Q: The target is a nucleotidyltransferase family protein from the Terrabacteria group.

Target sequence: MAWPNLDPILKPINWAVIGGVATRLYMPERSTDDFDIAVNVADALSVRQRLADNGYAYKGELSIGGSAWQDKTGLDIDVIEGYEQWWPEALAQAQNNRDQQGLPIIPLPYLVLLKLKAGRLVDFGDLGKVLGIADEQMLNQVRSVIAKYSPNDREDLESLIYLGKLEVDNAS

Starting minibinder: RMNEKKRDAFMRIMRREYRRFKERNGENGSYTAEDFLKDFKKLQKSFFPPEYKEEIMEEAREYMQ

A model of the two together, with the target as the first chain:
């Protein structure tokens, strides 16, 4: 499925696809109606101005921090304006982490961190799949990021990895 | 009969997700505990054979009381 590439509007500002669309780099693509991206909060005003100047309609503020927009085709776009100290590094890494369409995708360790923070049941399903598919090198990177930025989630992460591996091994 | 380690891991994550849901919905939200339970019912089908459904759902309801 094709999603808008915002590089022409946002470069050289670092940005990344997050949420459901981001999972397609790490697991088989699933249906999603939402296009979520993230930028550093330090870039938020510039990002908002650029979207407005390029025909995006402002729809309001996000309760979690950020802004909602709609493009000319009616596609809703949520822009998360990330304030955590790890956002600059995640967004910089995303520039070299692209899906088949060429969209910059949040690296898996930070996608996992975001989904654990969000705590929705759809996130549980996604987490199981992406963690079950990931190789051990990637899983060690995920463990490292969780240990550094969300250490209270370490046991839950291991439970999710375990469940994900069972699902991939067809343990039904 | 049920793989207890698998069940324990699954229910640990369910309890985490329910606690996070409650933290987000400390006010009147549009997503309710009934919606959570409906979504959880769909999710457990992916992990367990149908004969364990009643047992899994009852454990979830007891936790959510």
């Amino acid at each position: 499925m094709a999603w808008p590439n915002l590089d022409p509007i946002l470069k050289p500002i670092n940005w990344a696809v997050i949420g459901g669309v981001a999972t397609r780099l790490y697991m088989p693509e699933r249906s999603t109606d939402d296009f979520d991206i993230a930028v550093n909060v330090a870039d938020a005003l510039s990002v908002r101005q650029r979207l407005a100047d390029n025909g995006y309609a402002y729809k309001g503020e996000l309760s979690i921090g950020g802004s909602a927009w709609q493009d000319k085709t009616g596609l809703d776009i949520d822009v998360i304006e990330g304030y955590e100290q790890w956002w600059p590094e995640a967004l910089a890494q995303a520039q070299n982490n692209r899906d088949q369409q060429g969209l910059p995708i949040i690296p898996l360790p930070y996608l996992v961190l975001l989904k654990l923070k969000a705590g929705r049941l759809v996130d549980f399903g996604d987490l199981g799949k992406v963690l079950g598919i990931a190789d051990e090198q990637m899983l060690n990177q995920v463990r490292s990021v969780i240990a550094k930025y969300s250490p209270n989630d370490r046991e839950d992460l291991e439970s999710l990895i375990y469940l994900g591996k069972l699902e991939v091994d067809n343990a039904s | 009969r049920m793989n207890e380690k698998k069940r324990d891991a699954f229910m640990r994550i369910m309890r985490r997700e329910y606690r996070r849901f409650k933290e987000r919905n400390g006010e009147n939200g549009s997503y309710t505990a009934e919606d959570f339970l409906k979504d959880f019912k769909k999710l457990q089908k992916s992990f367990f054979p149908p004969e364990y459904k009643e047992e899994i759902m009852e454990e979830a309801r007891e936790y959510m009381q």

A: All structures and changes in binding here are computed, not measured.

Q: Does R24E in the binder improve predicted binding, or is it a liability?

A: It's a predicted liability. The binder's R24, in a loop, hydrogen-bonds to the backbone of target A118 and G119. Glutamate cannot donate such bonds and finds no lasting contact, which may explain the loss. The starting sequence remains the working design.

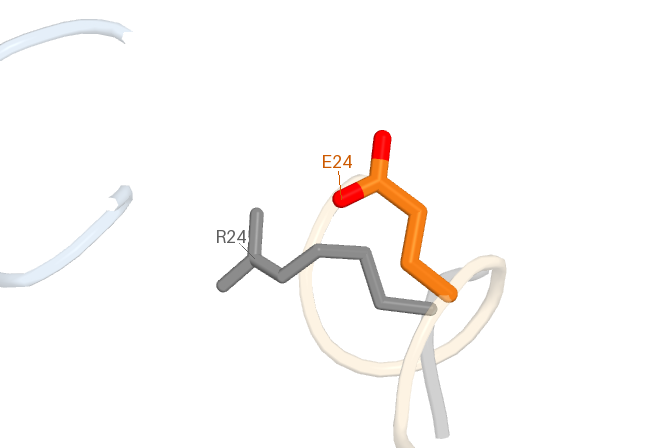
R24E with the old binder overlaid on the new pose, old side chain gray and new orange; target residues, blue in close-ups, are too distant to appear. In every panel, a dashed line is a polar contact in that particular model; some don't hold up in repeat predictions, and the text doesn't count them.

Q: What is the expected outcome of F36M relative to the working design?

A: Binding is likely much impaired. F36, on the binder's second helix, rests against target L121. Methionine loses that contact, suggesting that a flexible chain is a poor substitute for the ring.

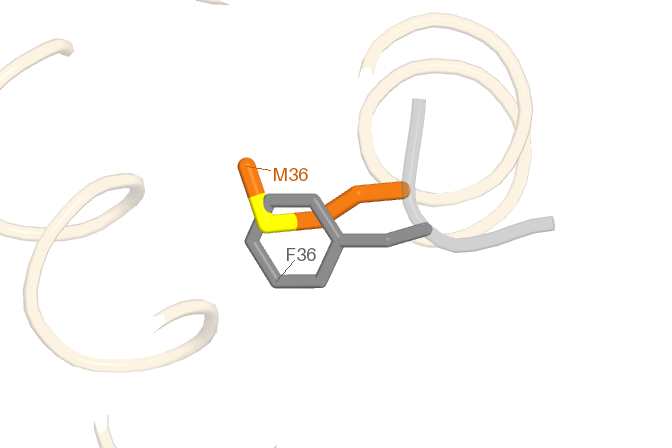
F36M with the old binder overlaid on the new pose and no target residue near enough to draw.

Q: How does F36Y change predicted affinity?

A: It probably lowers it sharply. Tyrosine still meets target L121, but the binder's E17 loses its contacts with target R120 and L121, and binder R20 leaves target G119. The added hydroxyl may disturb this closely fitted region.

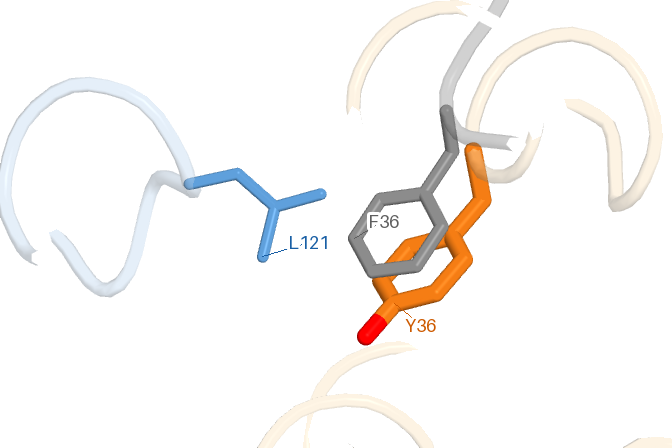
F36Y beside target L121.

Q: Suppose someone swaps in D39Q. Is that an upgrade?

A: No, it's a large predicted downgrade. Both side chains, on the second helix, only graze target L121. The binder's E17 loses its hydrogen bond to the backbone of target R120, but the contacts hardly explain so large a drop.

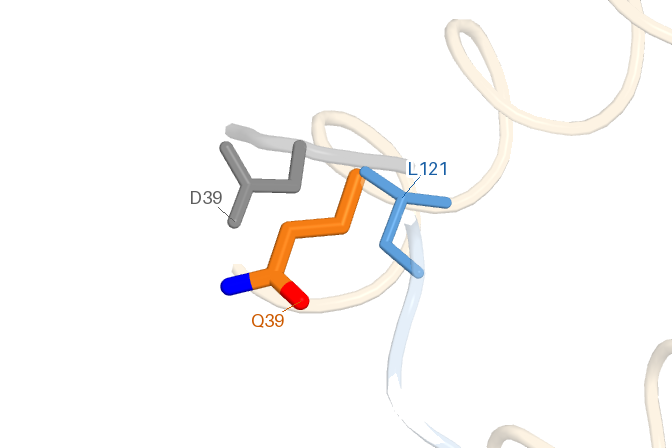
D39Q beside target L121.

Q: Could E17I boost binding?

A: No, it likely reduces it. Isoleucine keeps this first-helix position against target L121 and F124, but gives up the contact with G119 and the hydrogen bond to R120's backbone. The position seems to need a polar tip as well as a nonpolar stem.

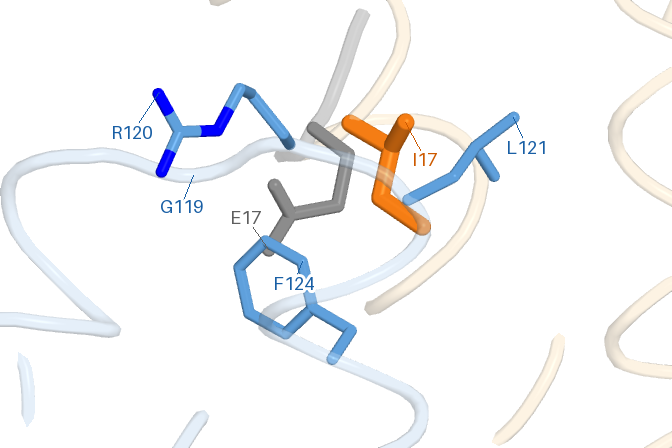
E17I with target G119, R120, L121 and F124.

Q: Do K5L and R24A together help or hurt?

A: They are predicted to hurt badly. On the first helix, L5 only brushes target Y162, where lysine lay against it, and A24 loses the backbone hydrogen bonds. The binder shifts, and its R12 loses a salt bridge to target E155. This variant cannot separate the two changes.

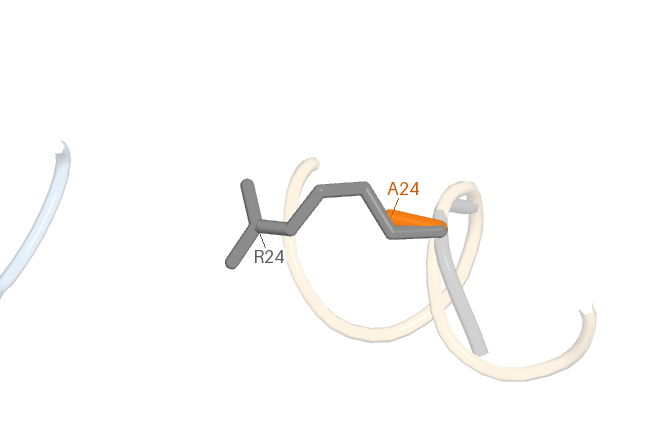
R24A with the old binder overlaid on the new pose and no target residue within drawing range.

Q: What is expected from D39N with L43V?

A: Binding is likely far weaker. N39 skims target L121 as aspartate did, and V43 still meets target F124, while binder R16 loses contact with target L116. Valine is shorter and less suited to a helix than leucine, but either change could be responsible.

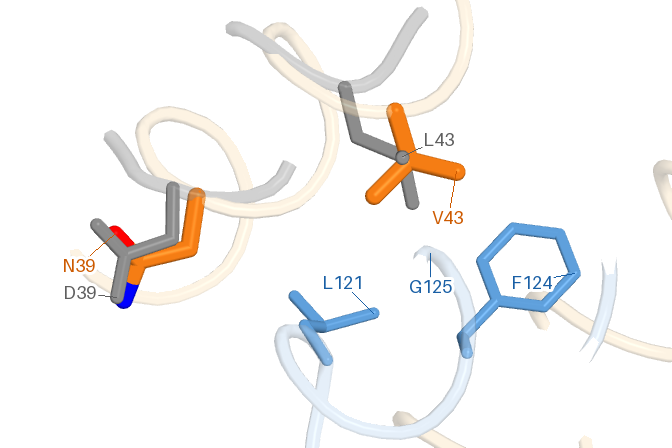
L43V and D39N with target L121, F124 and G125.

Q: What does K6M do to affinity?

A: It probably lowers it. Methionine lies against target L166 from the first helix, just as lysine does. The lost positive charge may matter near the acidic target E167, though no lost contact shows this.

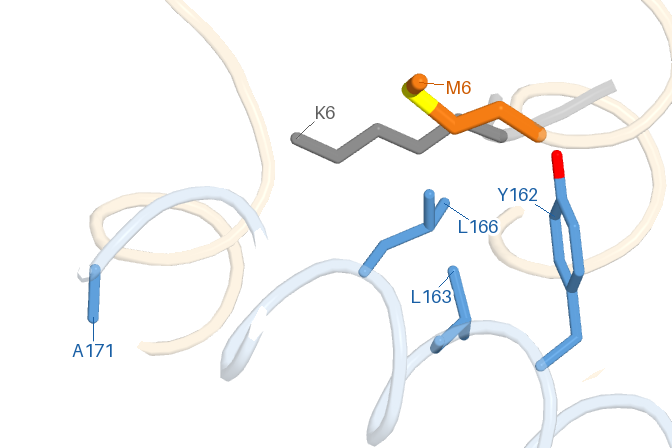
K6M with target Y162, L163, L166 and A171.

Q: Would Q44V be an upgrade?

A: Yes, a predicted upgrade, and it enters the working design. Neither side chain at this second-helix position holds a steady contact, so the effect is presumably indirect. Binder R16 gains a hydrogen bond to the backbone of target N152, while binder R12 loses its salt bridge to target E155. The binder's E17 also ends up near target D153 and D156, which share its negative charge.

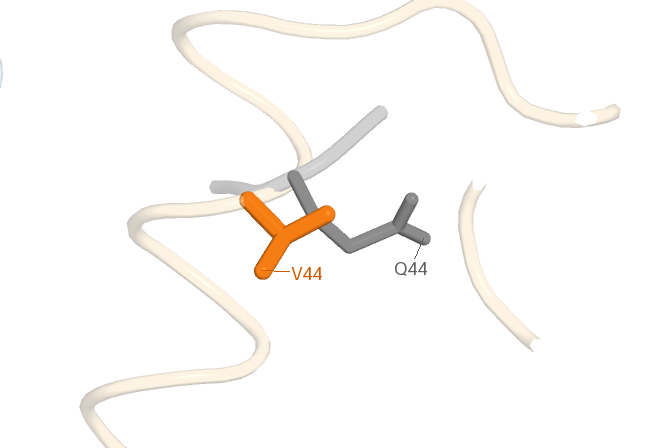
Q44V, with no target residue close enough to show.

Q: Could K5L with F10L strengthen binding?

A: No, binding likely stays level, and neither change is kept. L5 sits more closely against target Y162 than lysine does, while L10, also on the first helix, retains little of phenylalanine's contact with target L163. A gain and a loss may cancel.

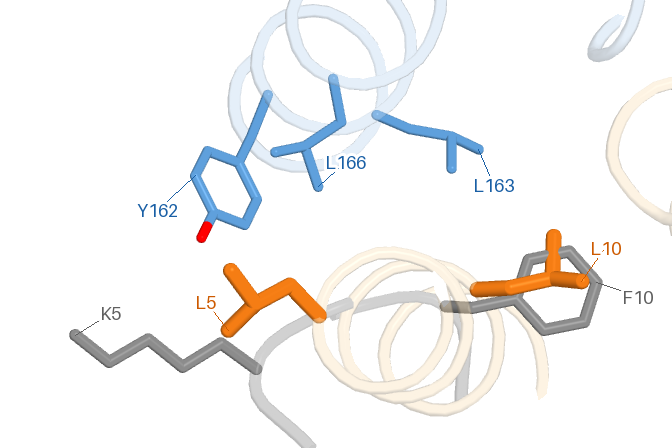
K5L and F10L with target Y162, L163 and L166.

Q: Is F10Q an improvement or a liability?

A: It's a severe predicted liability. F10 lies against target L163, and with glutamine there the binder has no reliably modelled position on the target. Since leucine is tolerated, at least alongside K5L, the requirement seems to be a hydrophobic side chain.

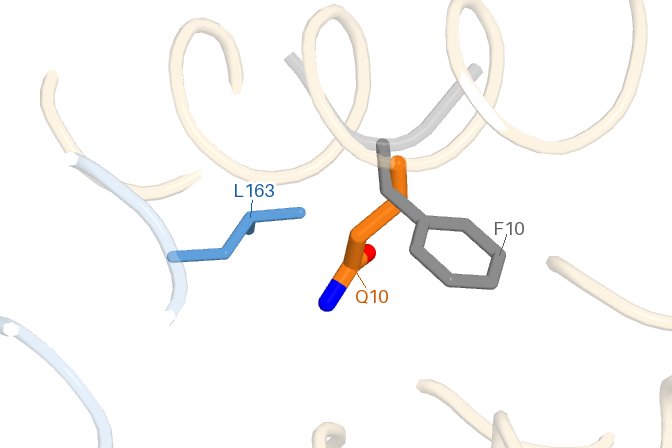
F10Q beside target L163.

Q: How should R24A with K53W compare with the working design?

A: Binding is likely comparable, so neither is adopted. A24 gives up the hydrogen bond to target A118, and position 53, on the third helix, stays clear of the target either way. Binder R16 trades target N152 for E155 and S159. R24's bond thus looks dispensable in this setting.

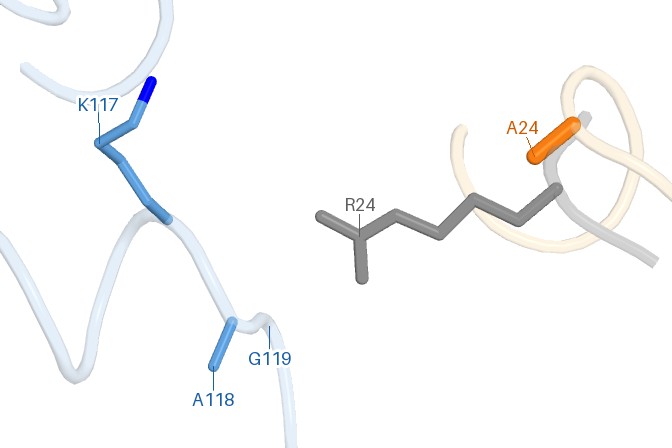
R24A with target K117, A118 and G119.

Q: How does M2V affect affinity?

A: It probably lowers it. Neither residue in the binder's opening loop touches the target consistently, and the contacts don't explain the decline.

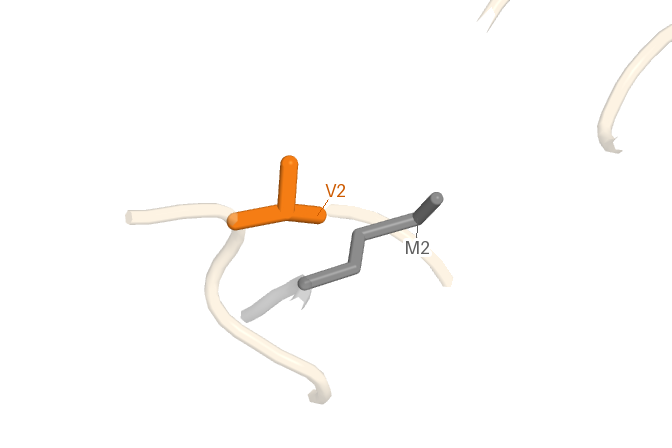
M2V, with no target residue near enough to appear.

Q: Suppose F47Y goes in. Is that a step up?

A: No, it's more of a wash in the predictions, and F47 stays. From the second helix, phenylalanine touches target G125, L163 and E167, whereas tyrosine touches F124 and E167. Either ring appears to suit this patch.

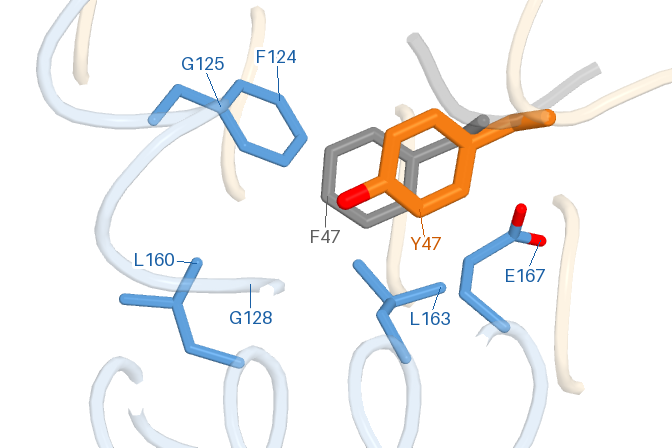
F47Y with target F124, G125, G128, L160, L163 and E167.

Q: Could D39Y tighten binding?

A: No, it likely weakens it greatly. In the working design, D39 sits against target L121 and V122. Tyrosine keeps only L121, and binder K6 loses a salt bridge to target E167. Every replacement of D39 so far comes with a large predicted loss, so both its small size and its charge may matter.

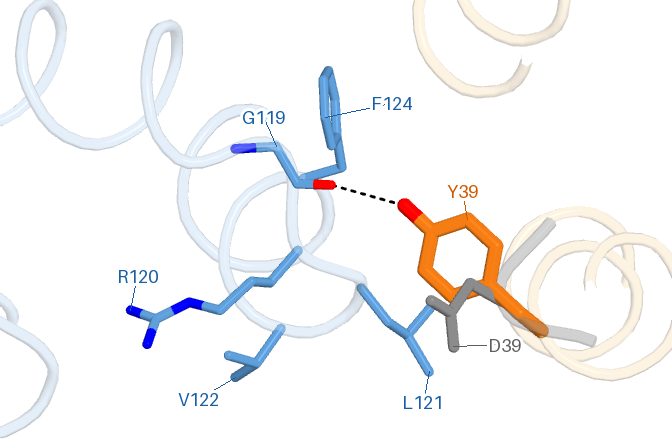
D39Y with target G119, R120, L121, V122 and F124.

Q: Is F36K with F47Y a benefit or a liability?

A: It's a major predicted liability. K36 scarcely reaches target L121, while Y47 touches target L163 and hydrogen-bonds to E167. Because F47Y alone is about neutral, the likely cause is F36K, which puts a charge where a hydrophobic ring met leucine.

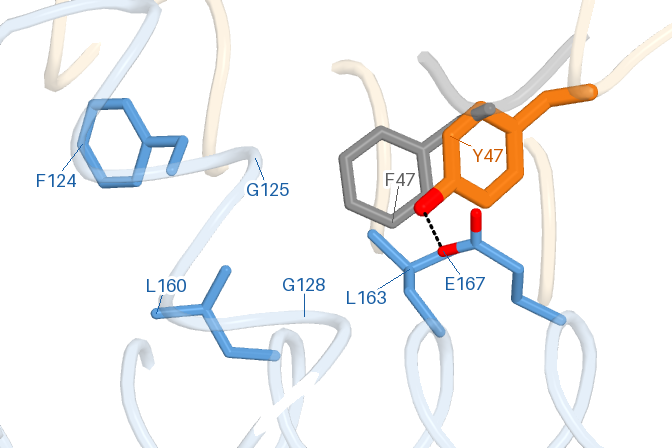
F47Y with target F124, G125, G128, L160, L163 and E167.

Q: What is the expected outcome of K5L alone?

A: Binding is likely impaired. Lysine and leucine both make only glancing contact with target Y162, so the contacts offer no clear reason. The level result with F10L suggests that leucine's effect depends on its neighbors.

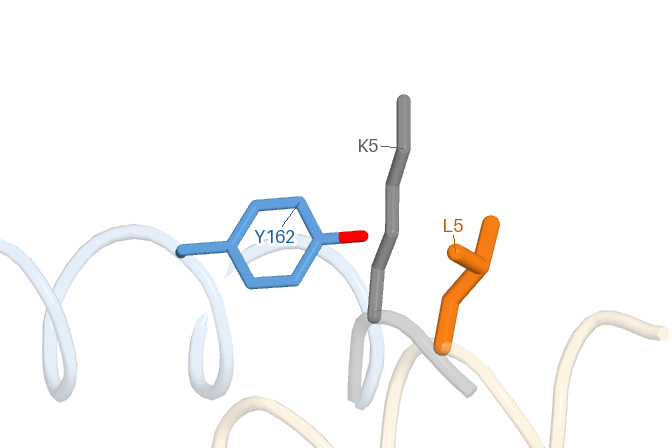
K5L beside target Y162.

Q: How does E17R change affinity?

A: It probably raises it, and the working design takes it on. Glutamate sits near the like charges of target D153 and D156; arginine forms salt bridges with both. It also keeps the contacts with target L121 and F124 and hydrogen-bonds to L116's backbone. Its long stem and charged tip plausibly serve both surfaces, where isoleucine serves only the hydrophobic one.

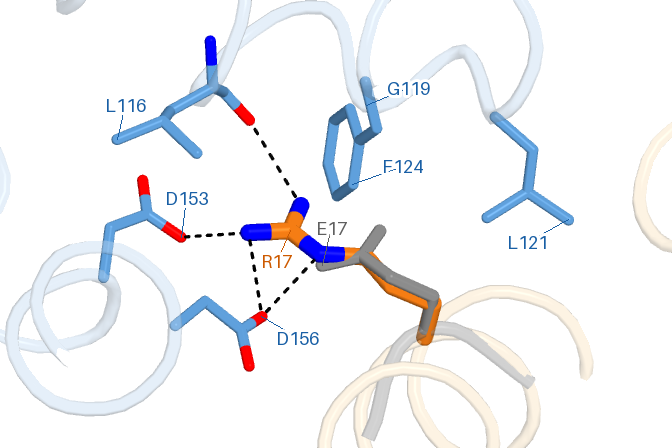
E17R with target L116, G119, L121, F124, D153 and D156.

Q: Would R12G with K42V be an upgrade?

A: Yes, a predicted upgrade, and both are kept. By now R12, on the first helix, only brushes target D156, as does glycine. On the second helix, V42 settles against target V122, which lysine merely grazes. That hydrophobic contact may help, but neither change is tested alone.

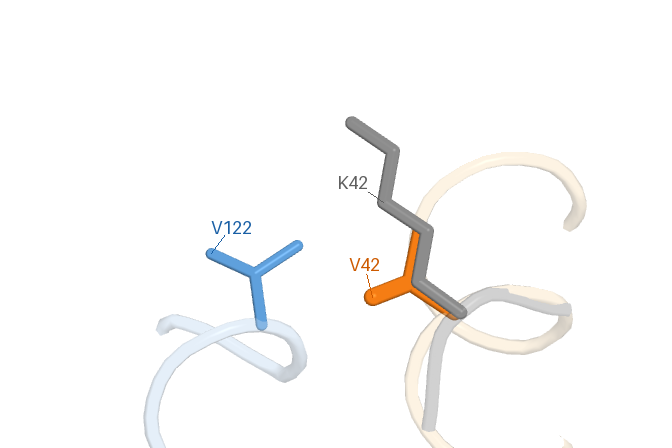
K42V beside target V122.

Q: Which design is best overall?

A: The one carrying Q44V, E17R, R12G and K42V. It has a confidently modelled interface and is predicted to bind far better than the starting design.

Its sequence is: RMNEKKRDAFMGIMRRRYRRFKERNGENGSYTAEDFLKDFKVLVKSFFPPEYKEEIMEEAREYMQ

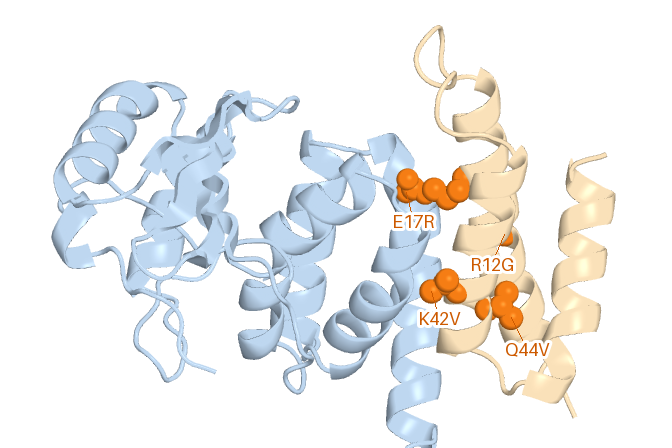
The final complex, with the target pale blue, the binder pale orange and side chains that differ from the start as orange spheres.

Q: What does this target want from a binder?

A: The predictions favor hydrophobic cover for its nonpolar surface and positive charge facing its acidic residues. On the binder's first helix, A9 and a hydrophobic residue at 10 meet target L163, and I13 lies against F124 and L160. On the second, F36 and F40 cover target L121, V42 meets V122, L43 meets F124, and a ring at 47 reaches toward E167. Valine is favored at 44 without any steady contact.

Binder arginines at 16, 17 and 20 pair with the acidic patch of target D153 and D156, with the clearest evidence at 17. Lysine is favored at binder positions 5 and 6, beside target Y162 and E167 respectively.

The predictions argue against glutamine at binder position 10, an acidic or purely hydrophobic residue at 17, glutamate at 24 and valine at 2. They most consistently disfavor replacing F36 or D39, both beside target L121, where even similar side chains bring large expected losses.